Biochemist: The target is glutathione S-transferase GstA from Enterobacteriaceae.

Target sequence: MASRIASCWPPTGSIARYKTLEWMNYIATELHKGFTPLFRPDTPEEYKPTVRALLEKKLQYVNESLKDDQWICGPRFTIADAYLFTVLRWARAVKLNMEGLSHIDAYMQRMAERPAVAAALEAEGLK

Starting minibinder: MSWEAFERADEAMEKLIQKFEEAMESSDDDDDDDEEELLEKFVKNLIKAFSRVLKAILKNDDDDDDDDDD

Predicted complex (target, then binder):
Amino acid sequence: MASRIASCWPPTGSIARYKTLEWMNYIATELHKGFTPLFRPDTPEEYKPTVRALLEKKLQYVNESLKDDQWICGPRFTIADAYLFTVLRWARAVKLNMEGLSHIDAYMQRMAERPAVAAALEAEGLK
Amino acid sequence: MSWEAFERADEAMEKLIQKFEEAMESSDDDDDDDEEELLEKFVKNLIKAFSRVLKAILKNDDDDDDDDDD
Repeated sequence: MASRIASCWPPTGSIARYKTLEWMNYIATELHKGFTPLFRPDTPEEYKPTVRALLEKKLQYVNESLKDDQWICGPRFTIADAYLFTVLRWARAVKLNMEGLSHIDAYMQRMAERPAVAAALEAEGLK
Repeated sequence: MSWEAFERADEAMEKLIQKFEEAMESSDDDDDDDEEELLEKFVKNLIKAFSRVLKAILKNDDDDDDDDDD
């Protein structure tokens, strides 16, 4: 079996490629863009708890999706993991309620232990 | 207050994804080794771009917006 089937960027038209693209779209539209009202200068303060609650529900979905997988798309690390990791760090920084999201907690540790991730964080002066 | 950093991260992500896809399509070496290097570059560039947002969030605690040079 070719290593391309198991690679981080599977062949065009494969189910594995489709799954990676689906997660990239979910992270982009539901998580990343979901932060927009927290950063926009004209968002009413009374609306922000609703935005936070919506994001927290979506993080619960991410937590369940990680339950049986090492990485968000399954057994292989993909660009979706890099994207998710950085958005999850924003979630912590804006102090979303992430209590009890044990799969995310373990996942964030696994991400931070990857040499390329650790090196990139260190280069930016982050922990 | 972190809006400008957030907008830049949004734009950077679209460009990083496009560049990653183009690099993967044009890879002409051993596919496995090239894919790992391209993935590592994506990780590095993404963390760099998104750290601007993270730092802006943390800077918003009124610590040094006065005269901070790079």

All structures and binding effects here come from computation rather than measurement.

What does E7M/M13F/F50L do?

Structural biologist: In the binder, Glu7 has no stable contact, Met13 touches target Tyr83, and Phe50 sits among target His32, Tyr83, Thr86 and Trp90. Predicted affinity is much lower, so the starting design stays. Met7 finds no partner and Phe13 adds target Met24, but Leu50 loses His32. Leucine may fill that aromatic pocket poorly, though the mutations aren't separated here.

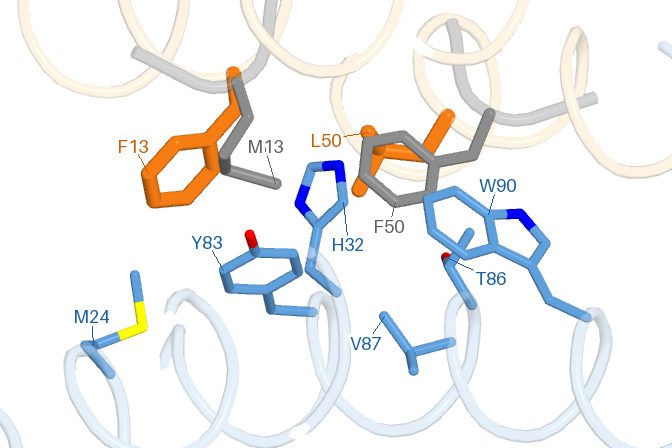
F50L and M13F near target Met24, His32, Tyr83 and Trp90, with old side chains gray, new ones orange and target residues blue. The close-ups each come from a single predicted structure, whose polar contacts are dashed; only those that persist from model to model count as bonds in the text.

Biochemist: What about E35N/F50I/L54N?

Structural biologist: Besides Phe50, this replaces Glu35, which grazes the target around Trp9, and Leu54, which lies against target Arg89 and Leu126. It is predicted to be very harmful and is dropped. The binder shifts, with Ile50 leaving His32, Tyr83 and Trp90 for Phe85, Arg89 and Leu126, and both asparagines hardly reach the target. Losing the ring may unseat the second helix.

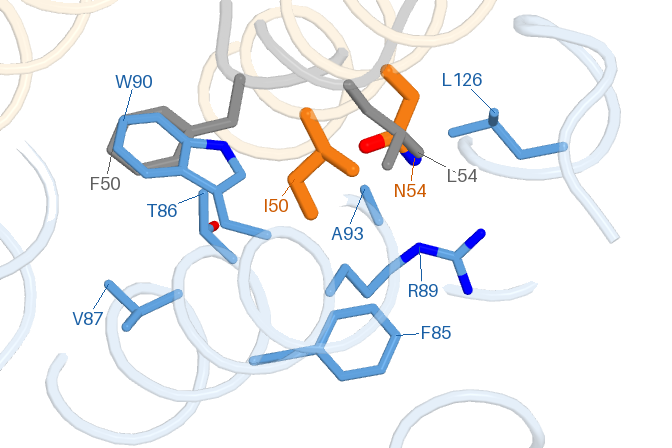
F50I and L54N with target Phe85, Thr86, Arg89, Trp90 and Leu126.

Biochemist: And M24I/L39I/L54Q?

Structural biologist: Binder Met24 rests on target Trp9, Leu39 on target Cys8, Phe77 and Ile79, and Leu54 on Arg89 and Leu126. Predicted affinity is lower, so nothing is kept. Gln54 holds its neighbours and hydrogen-bonds to Arg89, but Ile24 loses its contact and Ile39 retains only Phe77. Isoleucine branches close to the backbone and probably lacks the reach.

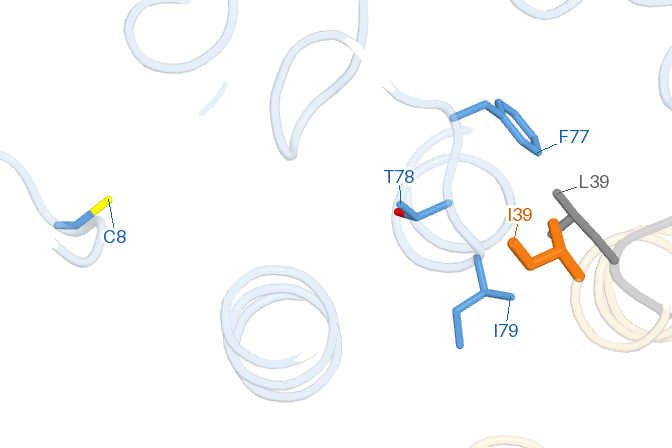
L39I with target Cys8, Phe77, Thr78 and Ile79.

Biochemist: How does K44Y/K48R/L54E fare?

Structural biologist: Binder Lys44 only brushes target Ala120, Lys48 touches target Glu124, and Leu54 again meets Arg89 and Leu126. These mutations are predicted to be helpful, making this the best design so far. Tyr44 covers target Ala119 and Ala120. Arg48 lies along Ala120 and Ala123 and forms a salt bridge with Glu124, while Glu54 keeps its packing and forms one with Arg89. Matched charges and better coverage of the alanines could both contribute.

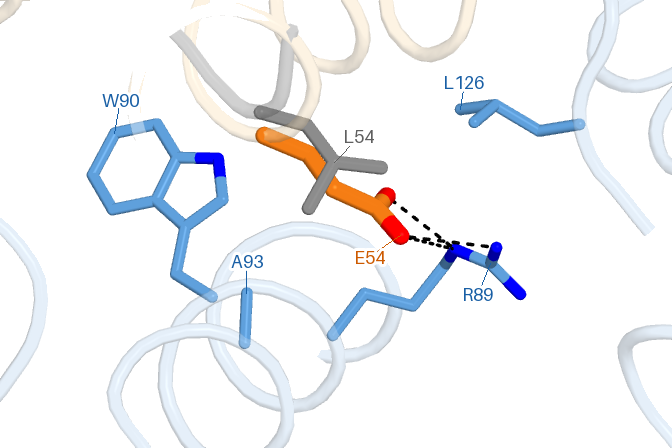
L54E with target Arg89, Trp90, Ala93 and Leu126.

Biochemist: What happens with F6W/L39I/V53L?

Structural biologist: Binder Phe6 nestles among target His32, Phe35, Thr36, Phe39 and Trp90. Leu39 touches target Cys8 and Phe77, and Val53 target Phe39 and Trp90. Predicted affinity is far lower, and the mutant is discarded. Trp6 keeps its neighbours and hydrogen-bonds to Thr36, but Ile39 again holds only Phe77, and Leu53 loses Phe39. Enlarging two residues beside Trp90 may crowd that area.

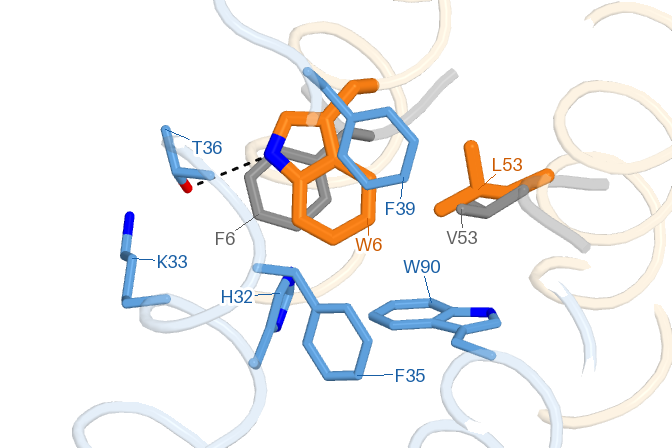
F6W and V53L with target His32, Phe35, Thr36, Phe39 and Trp90.

Biochemist: And I17M/F20Y/R52K?

Structural biologist: Binder Ile17 contacts target Met24, Phe20 contacts target Trp9 and Ile79, and Arg52 pairs with target Glu124. Predicted affinity is higher, and all three mutations carry forward. Met17 reaches Ile79 as well as Met24, Tyr20 keeps Ile79 but leaves Trp9, and Lys52 packs against Glu124 while preserving the salt bridge. Flexible methionine may suit this hydrophobic patch, though its share isn't isolated.

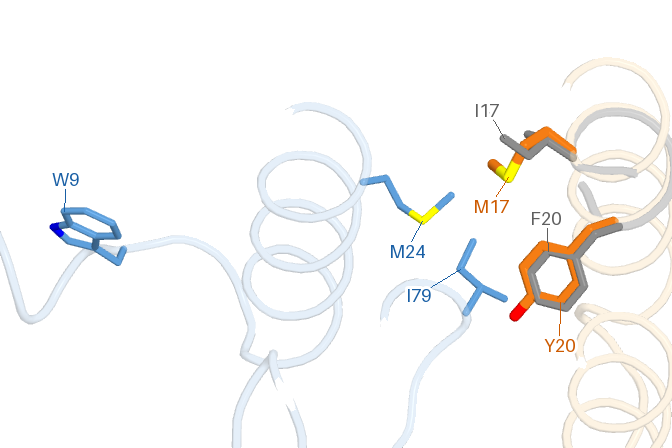
F20Y and I17M with target Trp9, Met24 and Ile79.

Biochemist: What comes of M13L/V43A/R48I?

Structural biologist: Binder Met13 leans on target Tyr83, Val43 on target Phe77, Ala82 and Ala116, and Arg48 on target Ala120, Ala123 and Glu124. The set is predicted to be harmless, but without a gain it isn't adopted. Leu13 still meets Tyr83, Ala43 keeps only Phe77, and Ile48 gives up Ala123 and the salt bridge. That bridge may be dispensable because binder Lys52 and Lys55 also serve Glu124.

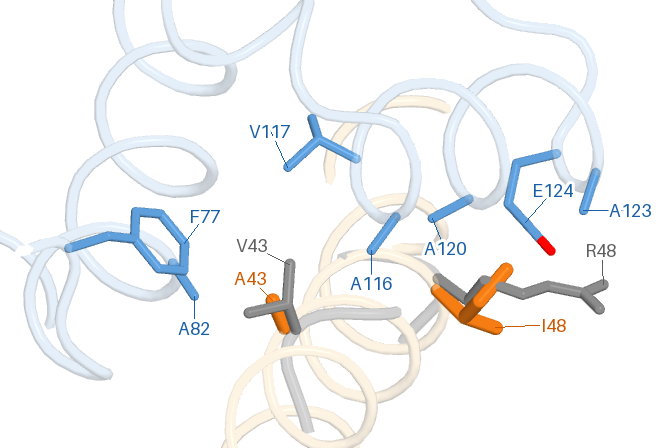
R48I and V43A with target Phe77, Ala82, Ala116, Ala120, Ala123 and Glu124.

Biochemist: What about F6Y alone?

Structural biologist: Binder Phe6 occupies the pocket of target His32, Phe35, Thr36, Phe39 and Trp90. Predicted affinity is essentially unchanged, so phenylalanine stays. Tyr6 keeps that packing and adds hydrogen bonds to Thr36 and the His32 backbone. They may merely repay the cost of stripping water from the hydroxyl.

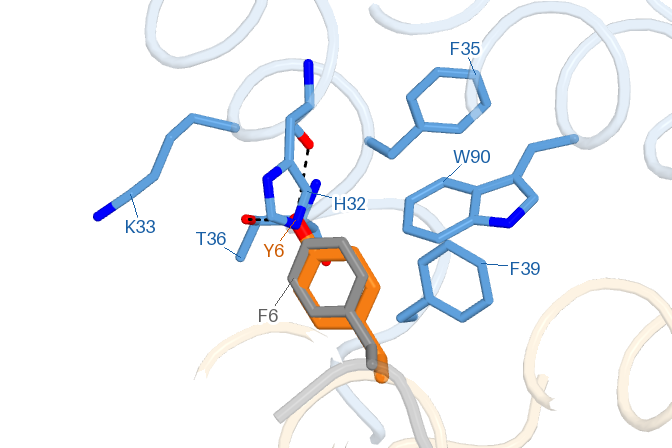
F6Y with target His32, Phe35, Thr36, Phe39 and Trp90.

Biochemist: And W3V/L46Y/F50W?

Structural biologist: Binder Trp3 spans target Thr36, Phe39, Arg40 and Pro41, Leu46 touches target Ala82 and Tyr83, and Phe50 fills its pocket beside Trp90. The combination is predicted to be strongly harmful and is left behind. Val3 reaches only Arg40, and Tyr46 gains no partners. Trp50 loses His32, Tyr83 and the backbone hydrogen bond to Trp90. Valine is probably too small for its surface, and tryptophan too bulky for the pocket.

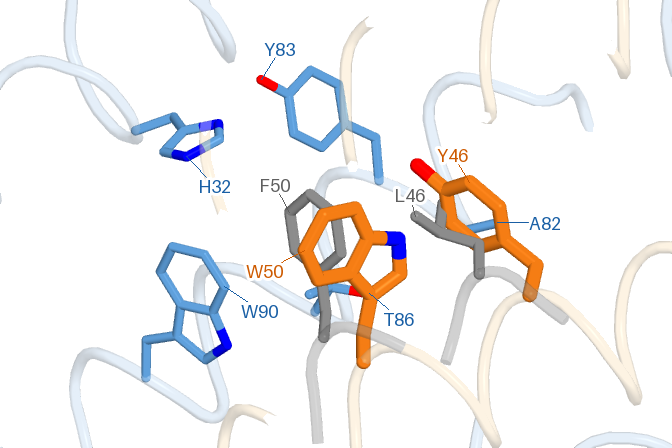
F50W and L46Y with target His32, Ala82, Tyr83, Thr86 and Trp90.

Biochemist: How about L39D/Y44L/K52Y?

Structural biologist: Binder Leu39 now lies on target Phe77, Thr78 and Ile79, Tyr44 covers target Ala119 and Ala120, and Lys52 pairs with target Glu124. Predicted affinity is much lower, so the best design so far stands. Asp39 turns to target Ser7 and Cys8, hydrogen-bonding to the Cys8 backbone. Leu44 keeps the alanines and adds Ala116, while Tyr52 has no lasting contact. Abandoning a hydrophobic patch and a charge pair likely accounts for the loss.

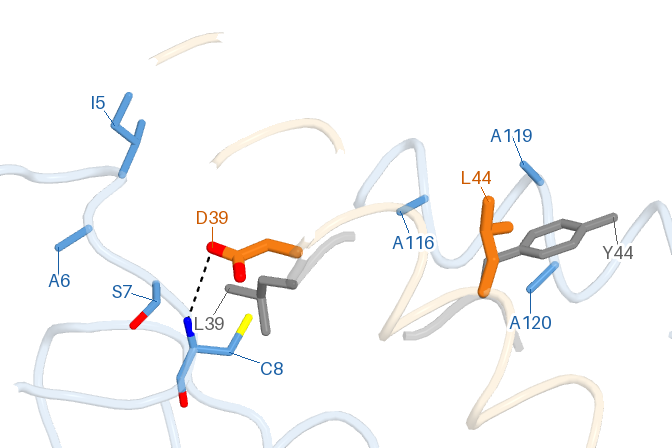
L39D and Y44L with target Ser7, Cys8, Ala116, Ala119 and Ala120.

Biochemist: What does E35H do?

Structural biologist: Binder Glu35 has no stable contact with the target at this point. The mutation is predicted to be helpful and joins the best design so far. His35 has no stable contact either, so the contacts don't explain it. Removing a negative charge from a very acidic stretch of the binder might matter, but that is a guess.

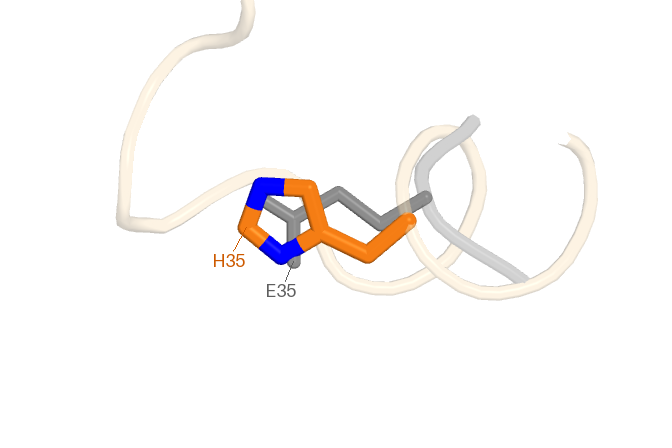
E35H, with no target residue close enough to be drawn.

Biochemist: And M13F/D32S/V43A?

Structural biologist: Binder Met13 touches target Tyr83, Asp32 has no partner, and Val43 meets target Phe77, Ala82 and Ala116. Predicted affinity stays about level, and the mutant isn't kept. Phe13 adds target Met24, Ser32 remains free, and Ala43 again holds only Phe77. Positions 13 and 43 seem tolerant, which points toward F50L as the trouble in the first mutant.

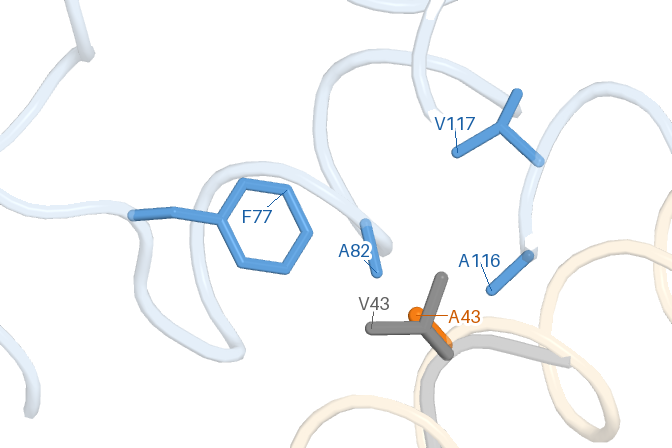
V43A with target Phe77, Ala82, Ala116 and Val117.

Biochemist: What happens with S51L/V53M/E54Q?

Structural biologist: Binder Ser51 sits against target Glu124, Val53 against target Phe39 and Trp90, and Glu54 against target Leu126 and Arg89, its salt-bridge partner. This is predicted to be very harmful and is set aside. Leu51 spreads onto Arg89, Ala120, Leu121 and Leu126, but Met53 loses the target. Gln54 trades the salt bridge for a hydrogen bond and Leu126 for Trp90. The larger Leu51 may wedge the helix out of place, despite its extra contacts.

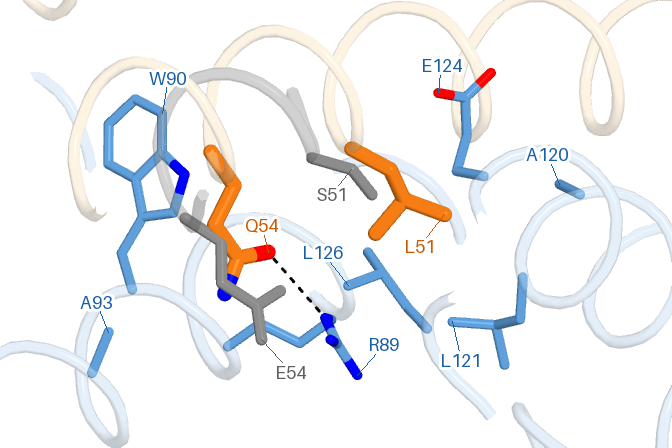
S51L and E54Q with target Arg89, Trp90, Leu121, Glu124 and Leu126.

Biochemist: And E40Q/F42I/F50I?

Structural biologist: Binder Glu40 forms a salt bridge with target Arg114, Phe42 touches target Ile79, and Phe50 lies among His32, Tyr83, Thr86 and Trp90. Predicted affinity is far lower, so none is retained. Gln40 loses the bridge, Ile42 keeps Ile79, and Ile50 lets go of His32 and Tyr83. Each replacement of Phe50 loses His32 and accompanies a large predicted drop, though always alongside other mutations.

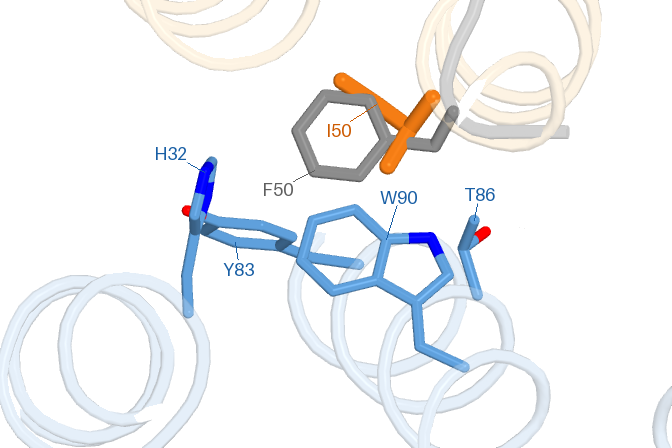
F50I with target His32, Tyr83, Thr86 and Trp90.

Biochemist: What about E21L?

Structural biologist: Binder Glu21 once touched target Trp9 but now has no stable partner. The swap is predicted to be harmless, with no benefit, so glutamate stays. Leu21 finds no partner either, and presumably buries too little surface to matter.

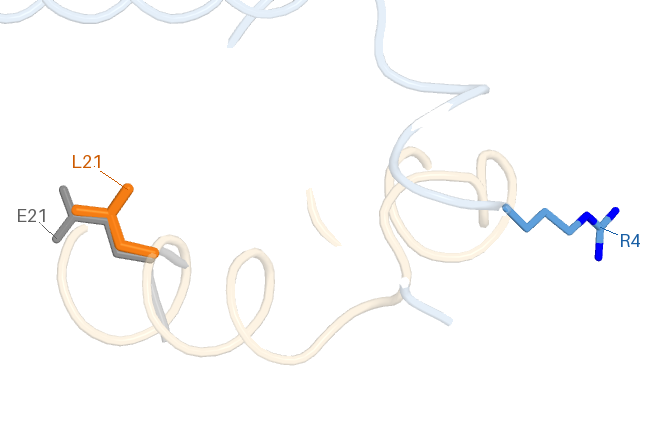
E21L with target Arg4.

Biochemist: And L46I?

Structural biologist: Binder Leu46 rests on target Ala82 and Tyr83. Predicted affinity is lower, so leucine stays. Ile46 exchanges Tyr83 for Ile79, while binder Phe42 loses Ile79 and binder Val43 loses Ala116. The two side chains are isomers, so shape is the likely cause, with the earlier branch disturbing the packing along this helix.

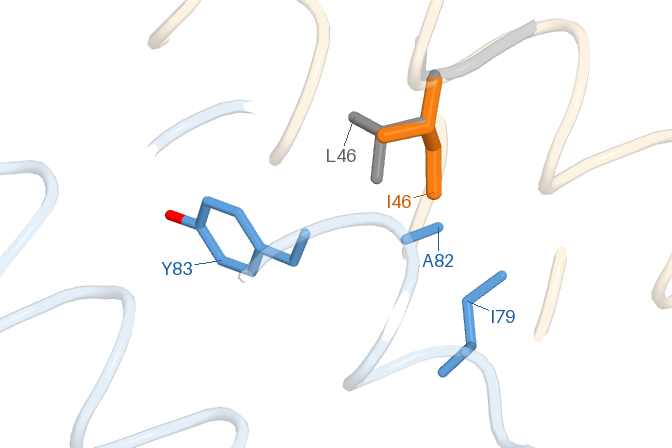
L46I with target Ile79, Ala82 and Tyr83.

Biochemist: Which design is best overall?

Structural biologist: The one carrying I17M/F20Y/E35H/K44Y/K48R/R52K/L54E. Its predicted affinity is much higher than the starting design's, and its interface is modelled with confidence.

Final sequence: MSWEAFERADEAMEKLMQKYEEAMESSDDDDDDDHEELLEKFVYNLIRAFSKVEKAILKNDDDDDDDDDD

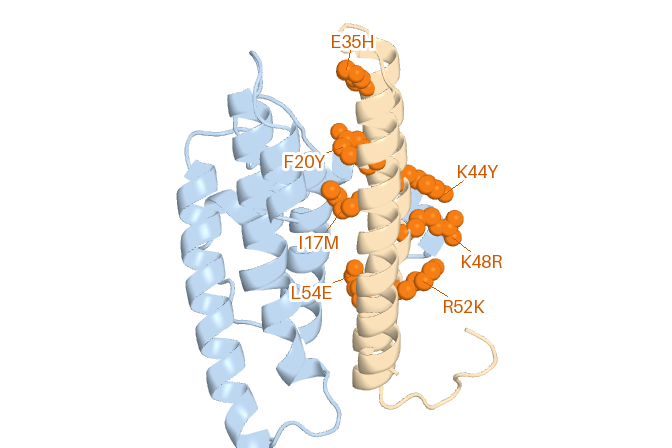
The whole final complex, with the target pale blue, the binder pale orange and side chains that differ from the start as orange spheres.

Biochemist: So what does this target want from a binder?

Structural biologist: The predictions favor a closely fitted hydrophobic core. Binder Phe50 and a phenylalanine or tyrosine at 6 sit by target His32 and Trp90, with Trp3, Val53 and Ile57 around target Phe39. Binder Met17, Leu39 and Leu46 cover the patch of target Met24, Phe77, Ile79 and Tyr83, while Tyr44 and Ile47 lie by target Ala120.

Around that core they favor complementary charges: acidic binder residues at 40 and 54 for target Arg114 and Arg89, and basic ones at 52 and 55 for target Glu124. Binder positions 13, 21, 43 and 48 look forgiving, and histidine is preferred to glutamate at 35 for unclear reasons.

They argue against isoleucine at 46 and, less directly because those mutations came in groups, against replacing Phe50, shrinking Trp3, putting isoleucine or aspartate at 39, or enlarging Ser51 or Val53.